This patch of protein surface asks two things of a binder at once. Part of it is an exposed strand whose backbone is free to pair with another strand, and around that lie helices that are mostly greasy, edged with polar and charged groups. A binder must satisfy the backbone, cover the grease and avoid stranding charge where water is pushed out.

The target is an SDR family NAD(P)-dependent oxidoreductase from bacteria, one of a large family of enzymes that use a nicotinamide cofactor to oxidize or reduce small molecules.

Target sequence: MINVDLNGAVLTNKYVVAQMEKQGTPASVINTSSILGVVGAANSQAYSAAKAGVANFTRSQGVTYAKTKIRFNAIAPDYVNTALSKTLPESVTSTMVERMPIGRLLEPEEIANVALFLASDLSTALTGAVINADGGYTAQ

The binder is an 85-residue miniprotein built largely from strands.

Starting binder sequence: SEIEFSSVEVENEDGETVIRFRFVDVDSGEVRELEIPKDVDLDSVSYEVRPLGGNRSILVIELRVRVGDDVEVVIFIFIPLPPSN

Predicted complex (target, then binder):
């Protein structure tokens, strides 16, 4: 069953952002997209649609709130070396790695570091950006 | 920023959990709240205060929102906090 409803994510963002904007709270908001929100893959239509919606929703947030103290960006990661991915057979993880130009799964810390950069004053020029944290996957 | 993070309140009312992040406006002394609404389809809410060095810190709020049967969107809200002491 393909049932994708972004209303929860949209309304959660809208409600929380409205409170923060009213209060004048400086913030950096990061939405999680995916490489599949940037490029397609077979048999992932619902997931890809949701993640593409998140990516473009983030672009709209960045433009909409550009004059506030709130920035909005998305991270689009590829396969990450998590506890769940470690339960997969070596043949599956080898296939994932072969598709990645960097030649390995990313570590959760690597994605967290991108998020920290987007949260920091080092990235004040970034709003409405979709950051491909994917070891080069979507650049090929 | 001109706000200080004060506390997090977790309330259970009628079987529902409400989480409020409380800040104090440094200039006015007014208390401001950021309430995570209980009526949205959230899988989870969590937070941490992360030190950045130099007596600076950042509040990280993580919201996990279900958007499909096996599809989740994670929203991170980073709020810089002024030196606390």
């Amino acid at each position: 069953m393909i049932n994708v409803d972004l209303n929860g994510a949209v309304l959660t963002n809208k409600y929380v952002v409205a409170q923060m904007e009213k209060q004048g709270t400086p913030a950096s908001v990061i939405n999680t997209s995916s490489i599949l929100g940037v490029v397609g893959a077979a048999n992932s239509q619902a997931y890809s649609a949701a993640k593409a919606g998140v990516a473009n929703f983030t672009r709209s947030q960045g433009v909409t709130y550009a004059k506030t103290k709130i920035r909005f960006n998305a991270i689009a990661p590829d396969y990450v070396n998590t506890a769940l991915s470690k339960t997969l057979p070596e043949s599956v993880t080898s296939t994932m790695v072969e598709r990645m130009p960097i030649g390995r799964l990313l570590e959760p810390e690597e994605i967290a570091n991108v998020a920290l950069f987007l949260a920091s004053d080092l990235s004040t020029a970034l709003t409405g950006a979709v950051i491909n944290a994917d070891g080069g996957y979507t650049a090929q | 920023s001109e706000i200080e993070f004060s506390s997090v309140e977790v309330e259970n009312e009628d079987g529902e959990t409400v989480i409020r992040f409380r800040f104090v406006d440094v200039d006015s002394g007014e208390v401001r709240e950021l309430e995570i609404p209980k009526d949205v389809d959230l899988d989870s809410v969590s937070y941490e205060v992360r030190p950045l060095g130099g007596n600076r810190s950042i509040l990280v709020i993580e919201l996990r929102v279900r958007v499909g049967d096996d599809v989740e969107v994670v929203i991170f809200i980073f709020i810089p906090l002024p030196p606390s002491n």

Binder strand 6 (V71 to P80) runs along target strand S28 to T32, with backbone hydrogen bonds at V74, F76 and F78. Binder strand 3 (R32 to P37) lies against the target helix carrying Y15, V16, Q19, M20 and Q23. Strand 5 adds V65 and V67 near D5, L6, G8 and A9.

Everything here, structures and effects alike, comes from computer models and calculated interface scores; nothing was measured in the lab. Each mutant is compared with the parent, the best design so far, and replaces it only if predicted to bind better.

## E33F and F78M

In the starting design, E33 on strand 3 makes a backbone hydrogen bond to target Q23. F78 on strand 6 pairs with the backbone of S28 and packs against S28, I30 and A119. E33F with F78M in the binder, when compared with the parent, produces tighter predicted binding, so both swaps carry forward. F33 keeps the bond to Q23, and M78 keeps the pairing while now touching A115. Methionine probably suits this greasy pocket, but the two swaps can't be separated.

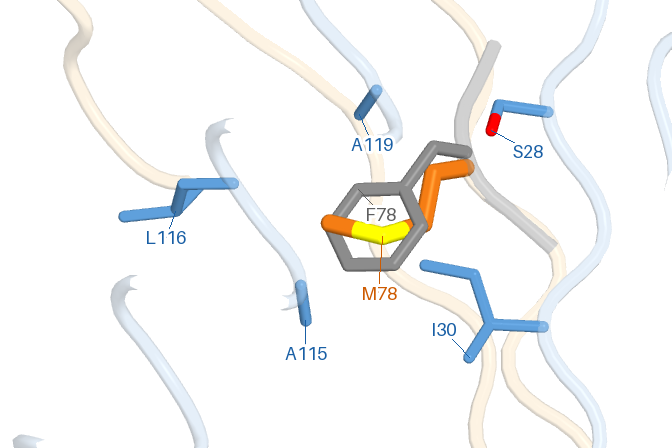
F78M in close-up, with the old side chain gray, the new one orange and target residues S28, I30, A115, L116 and A119 blue. In every panel, a dashed line is a polar contact in that particular model; the discussion ignores those that don't recur across predictions.

## L42N and V71I

L42 sits in a binder loop without a steady target contact. V71, at the start of strand 6, packs on Y47. Predicted affinity for the L42N and V71I variant goes down, by a large margin, and the parent stays. I71 actually touches more, reaching A46 and A50 as well as Y47, while R32 loses its hydrogen bond to the backbone of Q23. These contacts don't explain so large a drop.

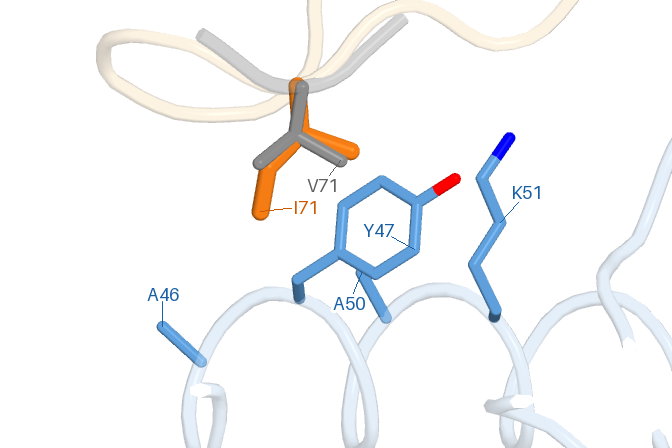
V71I beside target residues A46, Y47, A50 and K51.

## E35N and I58Y

E35 on strand 3 hydrogen-bonds to Y15, and its backbone bonds to Q19. I58 on strand 5 only grazes L116 and A119. The E35N and I58Y variant is predicted to bind about as strongly as the parent, which is kept. N35 holds the backbone bond but loses Y15; Y58 gains a hydrogen bond to the backbone of A119. One gain may offset one loss, though the pair can't settle that.

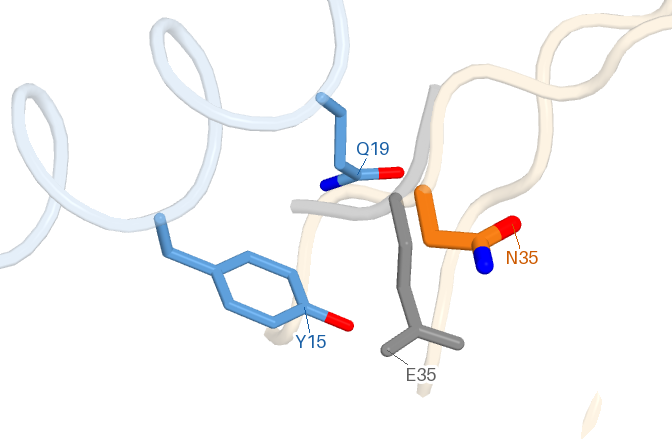
E35N beside target residues Y15 and Q19.

## L34A and E72Q

L34 on strand 3 packs on V16, Q19 and M20. E72 on strand 6 makes a backbone hydrogen bond to K51. Basically, L34A with E72Q pushes predicted binding sharply downward, and the parent stays. Q72 keeps its backbone bond, but A34 no longer reaches M20, and the backbone bonds from F33 and E35 to the same helix disappear. The likely reason is that alanine is too small to cover the grease here, though E72Q may contribute.

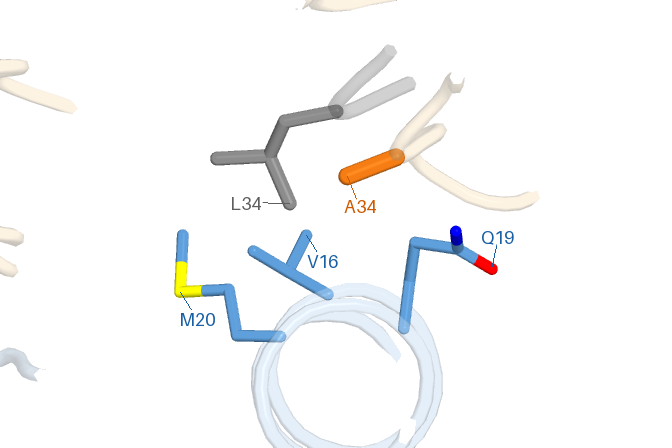
L34A beside target residues V16, Q19 and M20.

## I36M and V67M

I36 on strand 3 packs on V16. V67 on strand 5 pairs with the backbone of D5 and packs on L6. I36M with V67M in the binder, when compared with the parent, produces equivalent predicted binding, so neither swap is kept. M36 still covers V16, and M67 keeps its old contacts while adding A50 and V54. Greasy has replaced greasy at both positions, which may be why little changes.

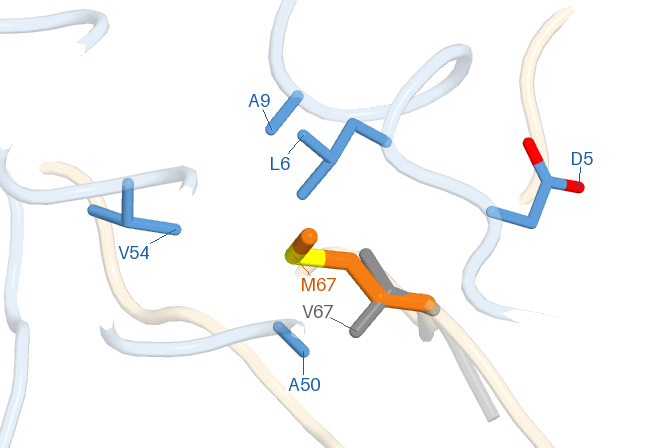
V67M beside target residues D5, L6, A9, A50 and V54.

## E35T and F76W

E35 again offers its bond to Y15 and its backbone bond to Q19. F76, in the middle of strand 6, pairs with the backbone of I30. Predicted affinity for the E35T and F76W variant stays the same, and the parent remains. T35 keeps only the backbone bond. W76 keeps its pairing and packs on I30, T32 and A115. The larger aromatic ring seems tolerated, but its added contacts bring no visible overall gain.

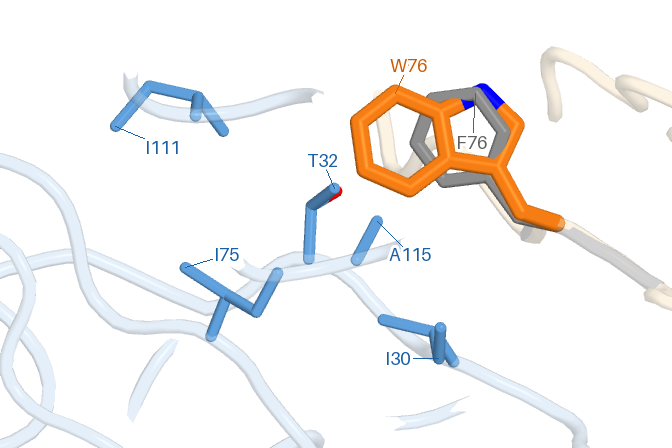
F76W beside target residues I30, T32, I75, I111 and A115.

## I36V and I77N

I36 covers V16, and I77 on strand 6 packs on V16 and M20. The I36V and I77N variant is predicted to bind much less strongly, so the parent stays. The model can't place either new side chain dependably, so their contacts are best left unread. A likely reason is that N77 puts a polar group where the target offers mainly grease, although I36V changed at the same time.

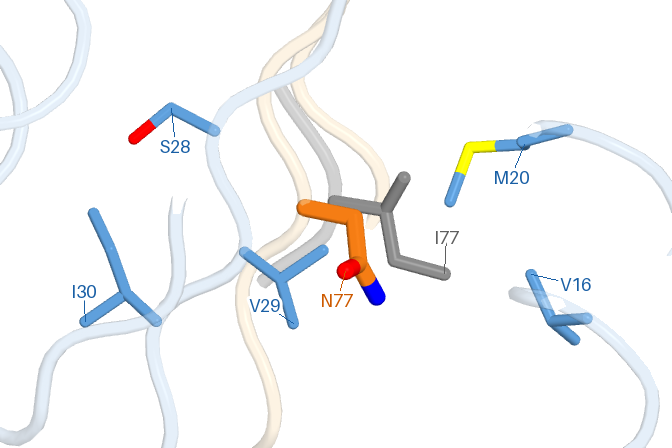
I77N laid onto the earlier design's pose, beside target residues V16, M20, S28, V29 and I30.

## F33E and V71E

F33's backbone bonds to Q23, and V71 packs on Y47. This mutant makes both positions acidic. Basically, F33E with V71E pushes predicted binding downward, and the parent stays. Both listed contacts survive: E33 keeps its backbone bond and E71 still touches Y47. The cost may lie in the two added negative charges, but the contacts don't show which one matters.

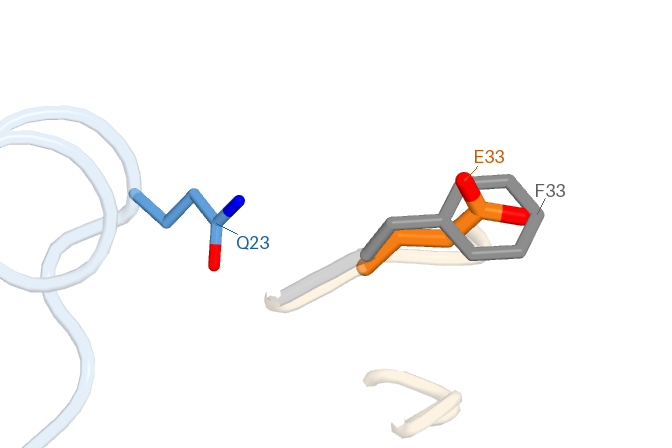
F33E beside target residue Q23.

## V73P and M78F

V73 on strand 6 packs on V54, while M78 pairs with S28 and covers I30, A115 and A119. V73P with M78F in the binder, when compared with the parent, produces much looser predicted binding, and neither swap is kept. P73 has lost V54 and merely brushes T32. F78 keeps its pairing but gives up A115. Proline fits poorly within a strand, which is a likely cause, though M78F may add to it.

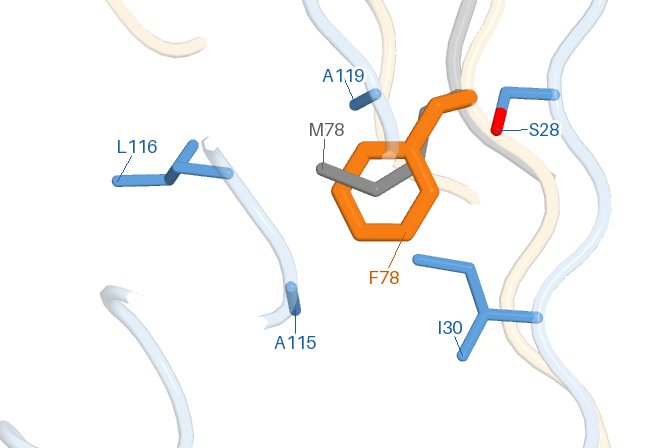
M78F beside target residues S28, I30, A115, L116 and A119.

## V73F and M78L

The same two positions change again, from the same contacts: V73 on V54, and M78 on S28, I30, A115 and A119. Predicted affinity for the V73F and M78L variant goes down, and the parent stays. F73 gains A9 and N31 while keeping V54; L78 keeps its pairing but loses A115. F73 may simply be too bulky, or L78 may fill its pocket less well. The pair can't say.

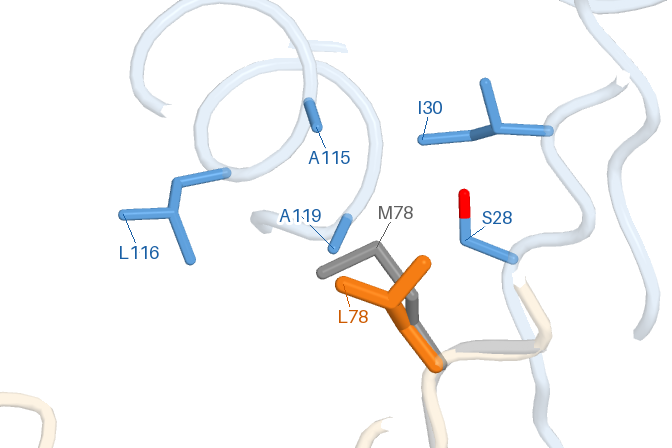
M78L beside target residues S28, I30, A115, L116 and A119.

## P37D and V40F

P37, at the end of strand 3, packs on Y15. V40, in the following loop, has no steady contact. The P37D and V40F variant is predicted to bind less strongly, so the parent stays. D37 loses Y15, while F40 picks up both Y15 and T12. Trading a greasy residue for a charged one beside an aromatic ring may cost more than the new phenylalanine returns.

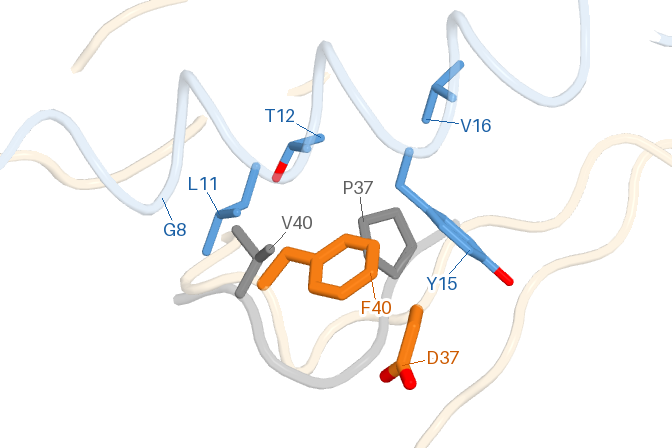
V40F and P37D beside target residues G8, L11, T12, Y15 and V16.

## R32A and P37R

R32's side chain hydrogen-bonds to the backbone of Q23, and P37 packs on Y15. Basically, R32A with P37R pushes predicted binding downward, and the parent remains. A32 still touches Q23 but can't make the hydrogen bond, and R37 has no steady contact. The mutant also loses the backbone pairing between V67 and D5. Losing polar and greasy contacts together is a plausible reason, with no single culprit.

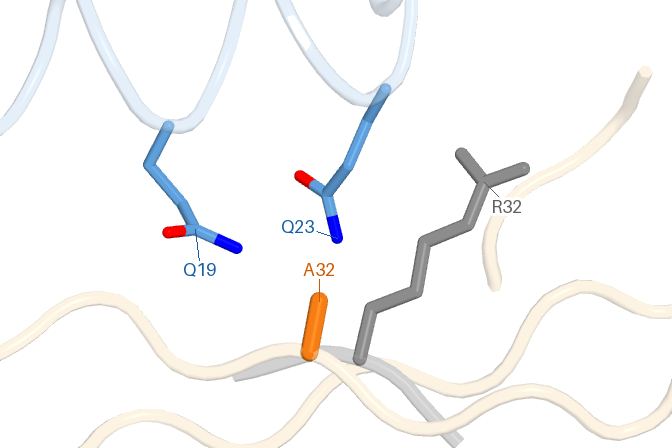
R32A beside target residues Q19 and Q23.

## F33S and I36W

F33 holds Q23 through its backbone, and I36 packs on V16. F33S with I36W in the binder, when compared with the parent, produces much looser predicted binding, and the parent stays. S33 keeps the backbone bond, but W36 leaves V16 for T12, and E35 loses its backbone bond to Q19. Tryptophan's bulk may disturb this strand, though the loss of grease at position 33 could matter too.

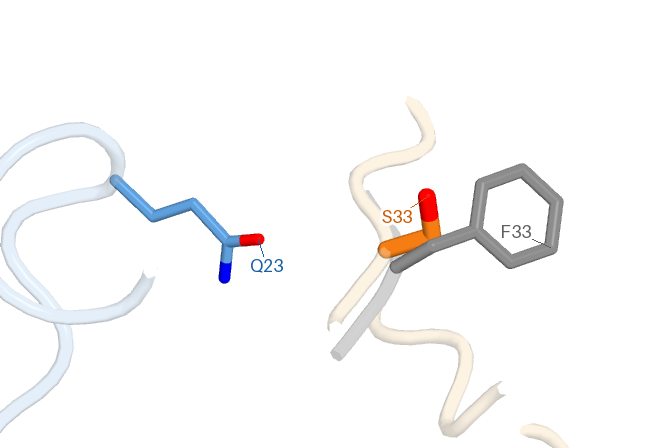
F33S beside target residue Q23.

## V40E and V74I

V40 has no steady contact in the parent. V74 on strand 6 bonds to T32 through its backbone. Predicted affinity for the V40E and V74I variant stays the same, so the parent is kept. E40 still finds no steady partner, and I74 keeps the bonds to T32. Isoleucine is a close greasy relative of valine, so a mild effect is unsurprising.

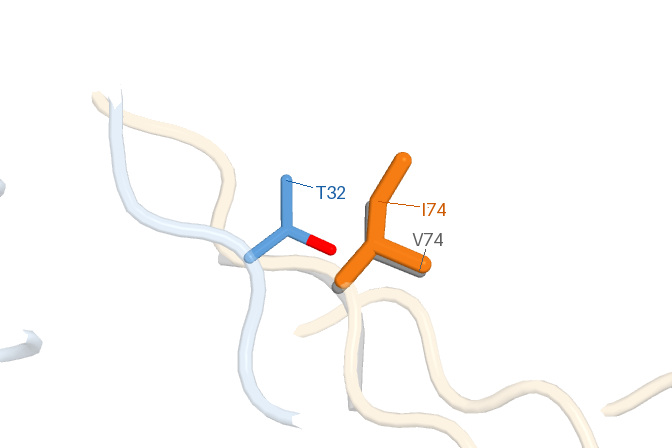
V74I beside target residue T32.

## E35Q and I75W

E35 bonds to Y15 and, through its backbone, to Q19. I75 on strand 6 lies lightly against A9, N13, V29, I30 and N31. The E35Q and I75W variant is predicted to bind far less strongly, and the parent stays. Q35 keeps only the backbone bond. W75 packs on A9, N13, N31 and F57, yet these extra contacts don't help overall. Tryptophan is probably too large for this spot.

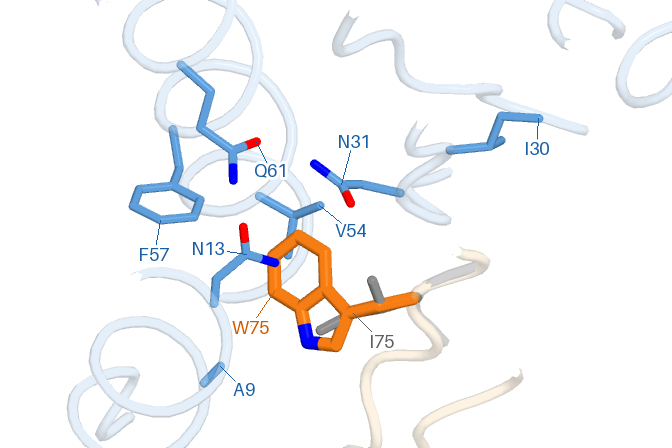
I75W beside target residues A9, N13, I30, N31, V54, F57 and Q61.

## R50Y and V74L

R50 on strand 4 packs on L116, and V74 bonds to T32 through its backbone. Basically, R50Y with V74L pushes predicted binding downward, so the parent stays. Y50 loses its steady contact. L74 keeps the backbone bonds and also packs on T32, while V67 loses its pairing with D5. Removing arginine's positive charge and reach may hurt, but V74L can't be ruled out.

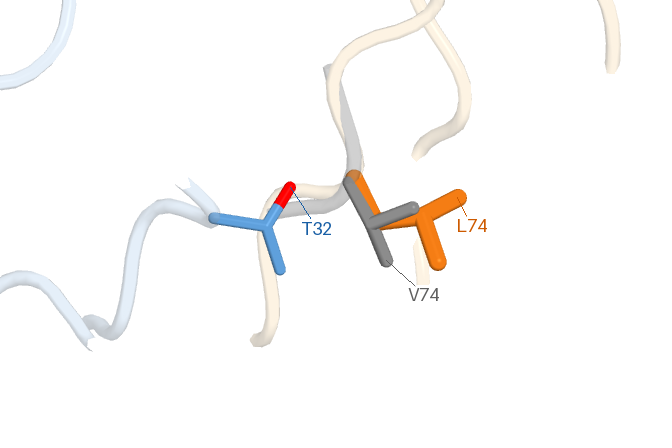
V74L beside target residue T32.

## F33L and P80R

F33's backbone bonds to Q23, and P80, at the end of strand 6, lies lightly against P26. F33L with P80R in the binder, when compared with the parent, produces equivalent predicted binding, and the parent is kept. L33 keeps the backbone bond, and R80 forms a salt bridge with D121. Opposite charges attract, but at an exposed edge that gain may be small.

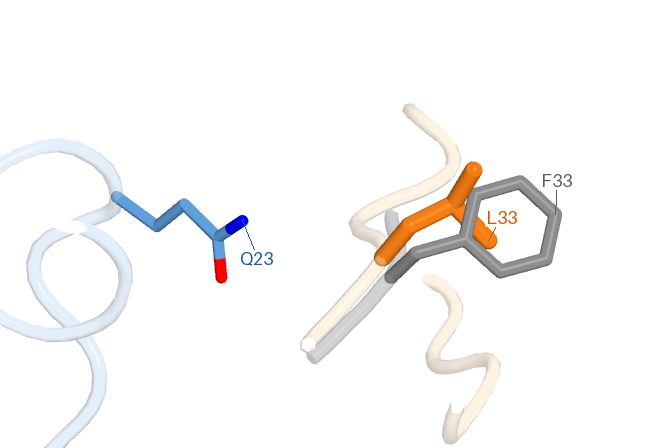
F33L beside target residue Q23.

## R32L and P37S

R32 hydrogen-bonds to the backbone of Q23, and P37 packs on Y15. Predicted affinity for the R32L and P37S variant goes down by a large margin, and the parent stays. L32 packs on Q23 without the hydrogen bond, S37 hardly meets Y15, and L34 loses M20. Small, polar serine probably covers the tyrosine poorly, but R32L may share the blame.

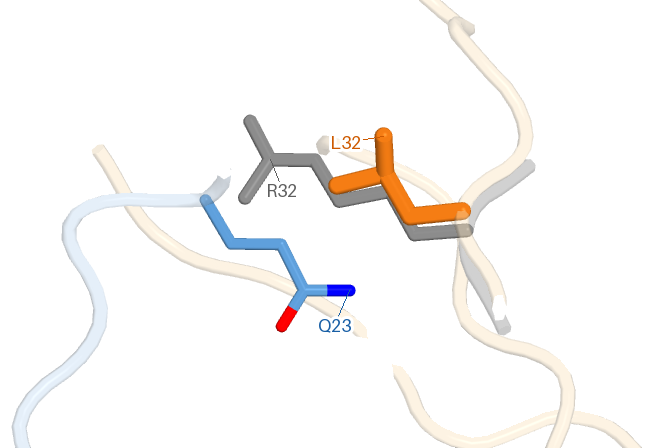
R32L beside target residue Q23.

## V67T and V74I

V67 pairs with the backbone of D5 and packs on L6; V74's backbone bonds to T32. The V67T and V74I variant is predicted to bind more strongly, so both swaps carry forward. T67 now bonds to the D5 backbone through its side chain, and I74 keeps its bonds to T32. E16 gains a hydrogen bond to Y15, though R32 loses its own to Q23. Threonine's hydroxyl may suit this polar spot, but the swaps aren't isolated.

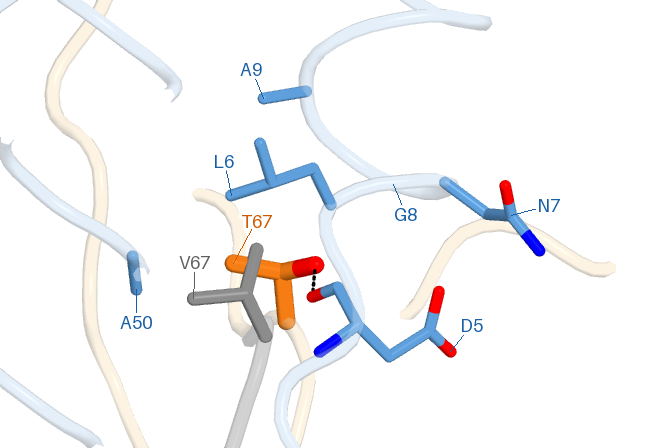
V67T beside target residues D5, L6, N7, G8, A9 and A50.

## The best design

The last mutant is the overall best. It carries E33F, F78M, V67T and V74I, and its predicted binding is far stronger than the starting design's.

Final binder sequence: SEIEFSSVEVENEDGETVIRFRFVDVDSGEVRFLEIPKDVDLDSVSYEVRPLGGNRSILVIELRVRTGDDVEVIIFIMIPLPPSN

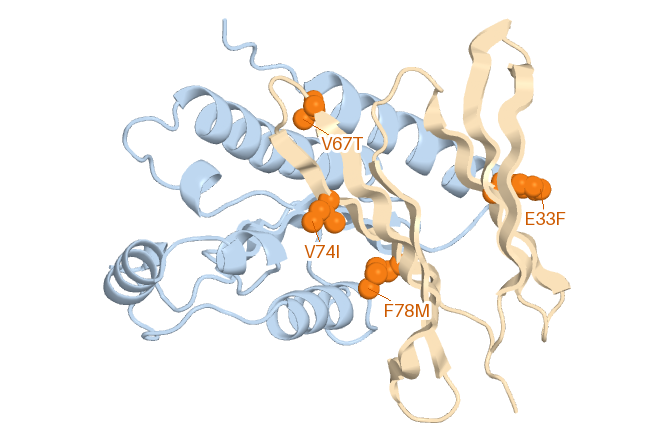
The whole final complex, target pale blue and binder pale orange, with the side chains that differ from the start as orange spheres.

## What this target wants from a binder

The predictions favor a binder strand that pairs with S28, I30 and T32, as positions 74, 76 and 78 do throughout. At 78, methionine is favored over phenylalanine and leucine, though both reversals came with a change at V73. That position seems to want a modest greasy residue such as valine, not proline or phenylalanine. I75 and I77 also look best left greasy and medium-sized, since tryptophan and asparagine there accompany large predicted losses.

Against the helix from Y15 to Q23, keep L34 large enough to reach M20, and P37 on Y15: aspartate, arginine and serine all fare worse, each beside another swap. Position 33 seems to prefer grease; phenylalanine and leucine do better than glutamate or serine. E35 looks more forgiving, because asparagine and threonine cost nothing visible. R32's bond to Q23 may help, but the best design does without it.

Near D5, threonine at 67 is promising, while methionine is merely tolerated. At the rim, arginine at 50 can meet L116 and E109, and R56 can meet D121. Above all, avoid polar groups facing grease, oversized rings in tight places, and the assumption that more contacts mean a better predicted affinity.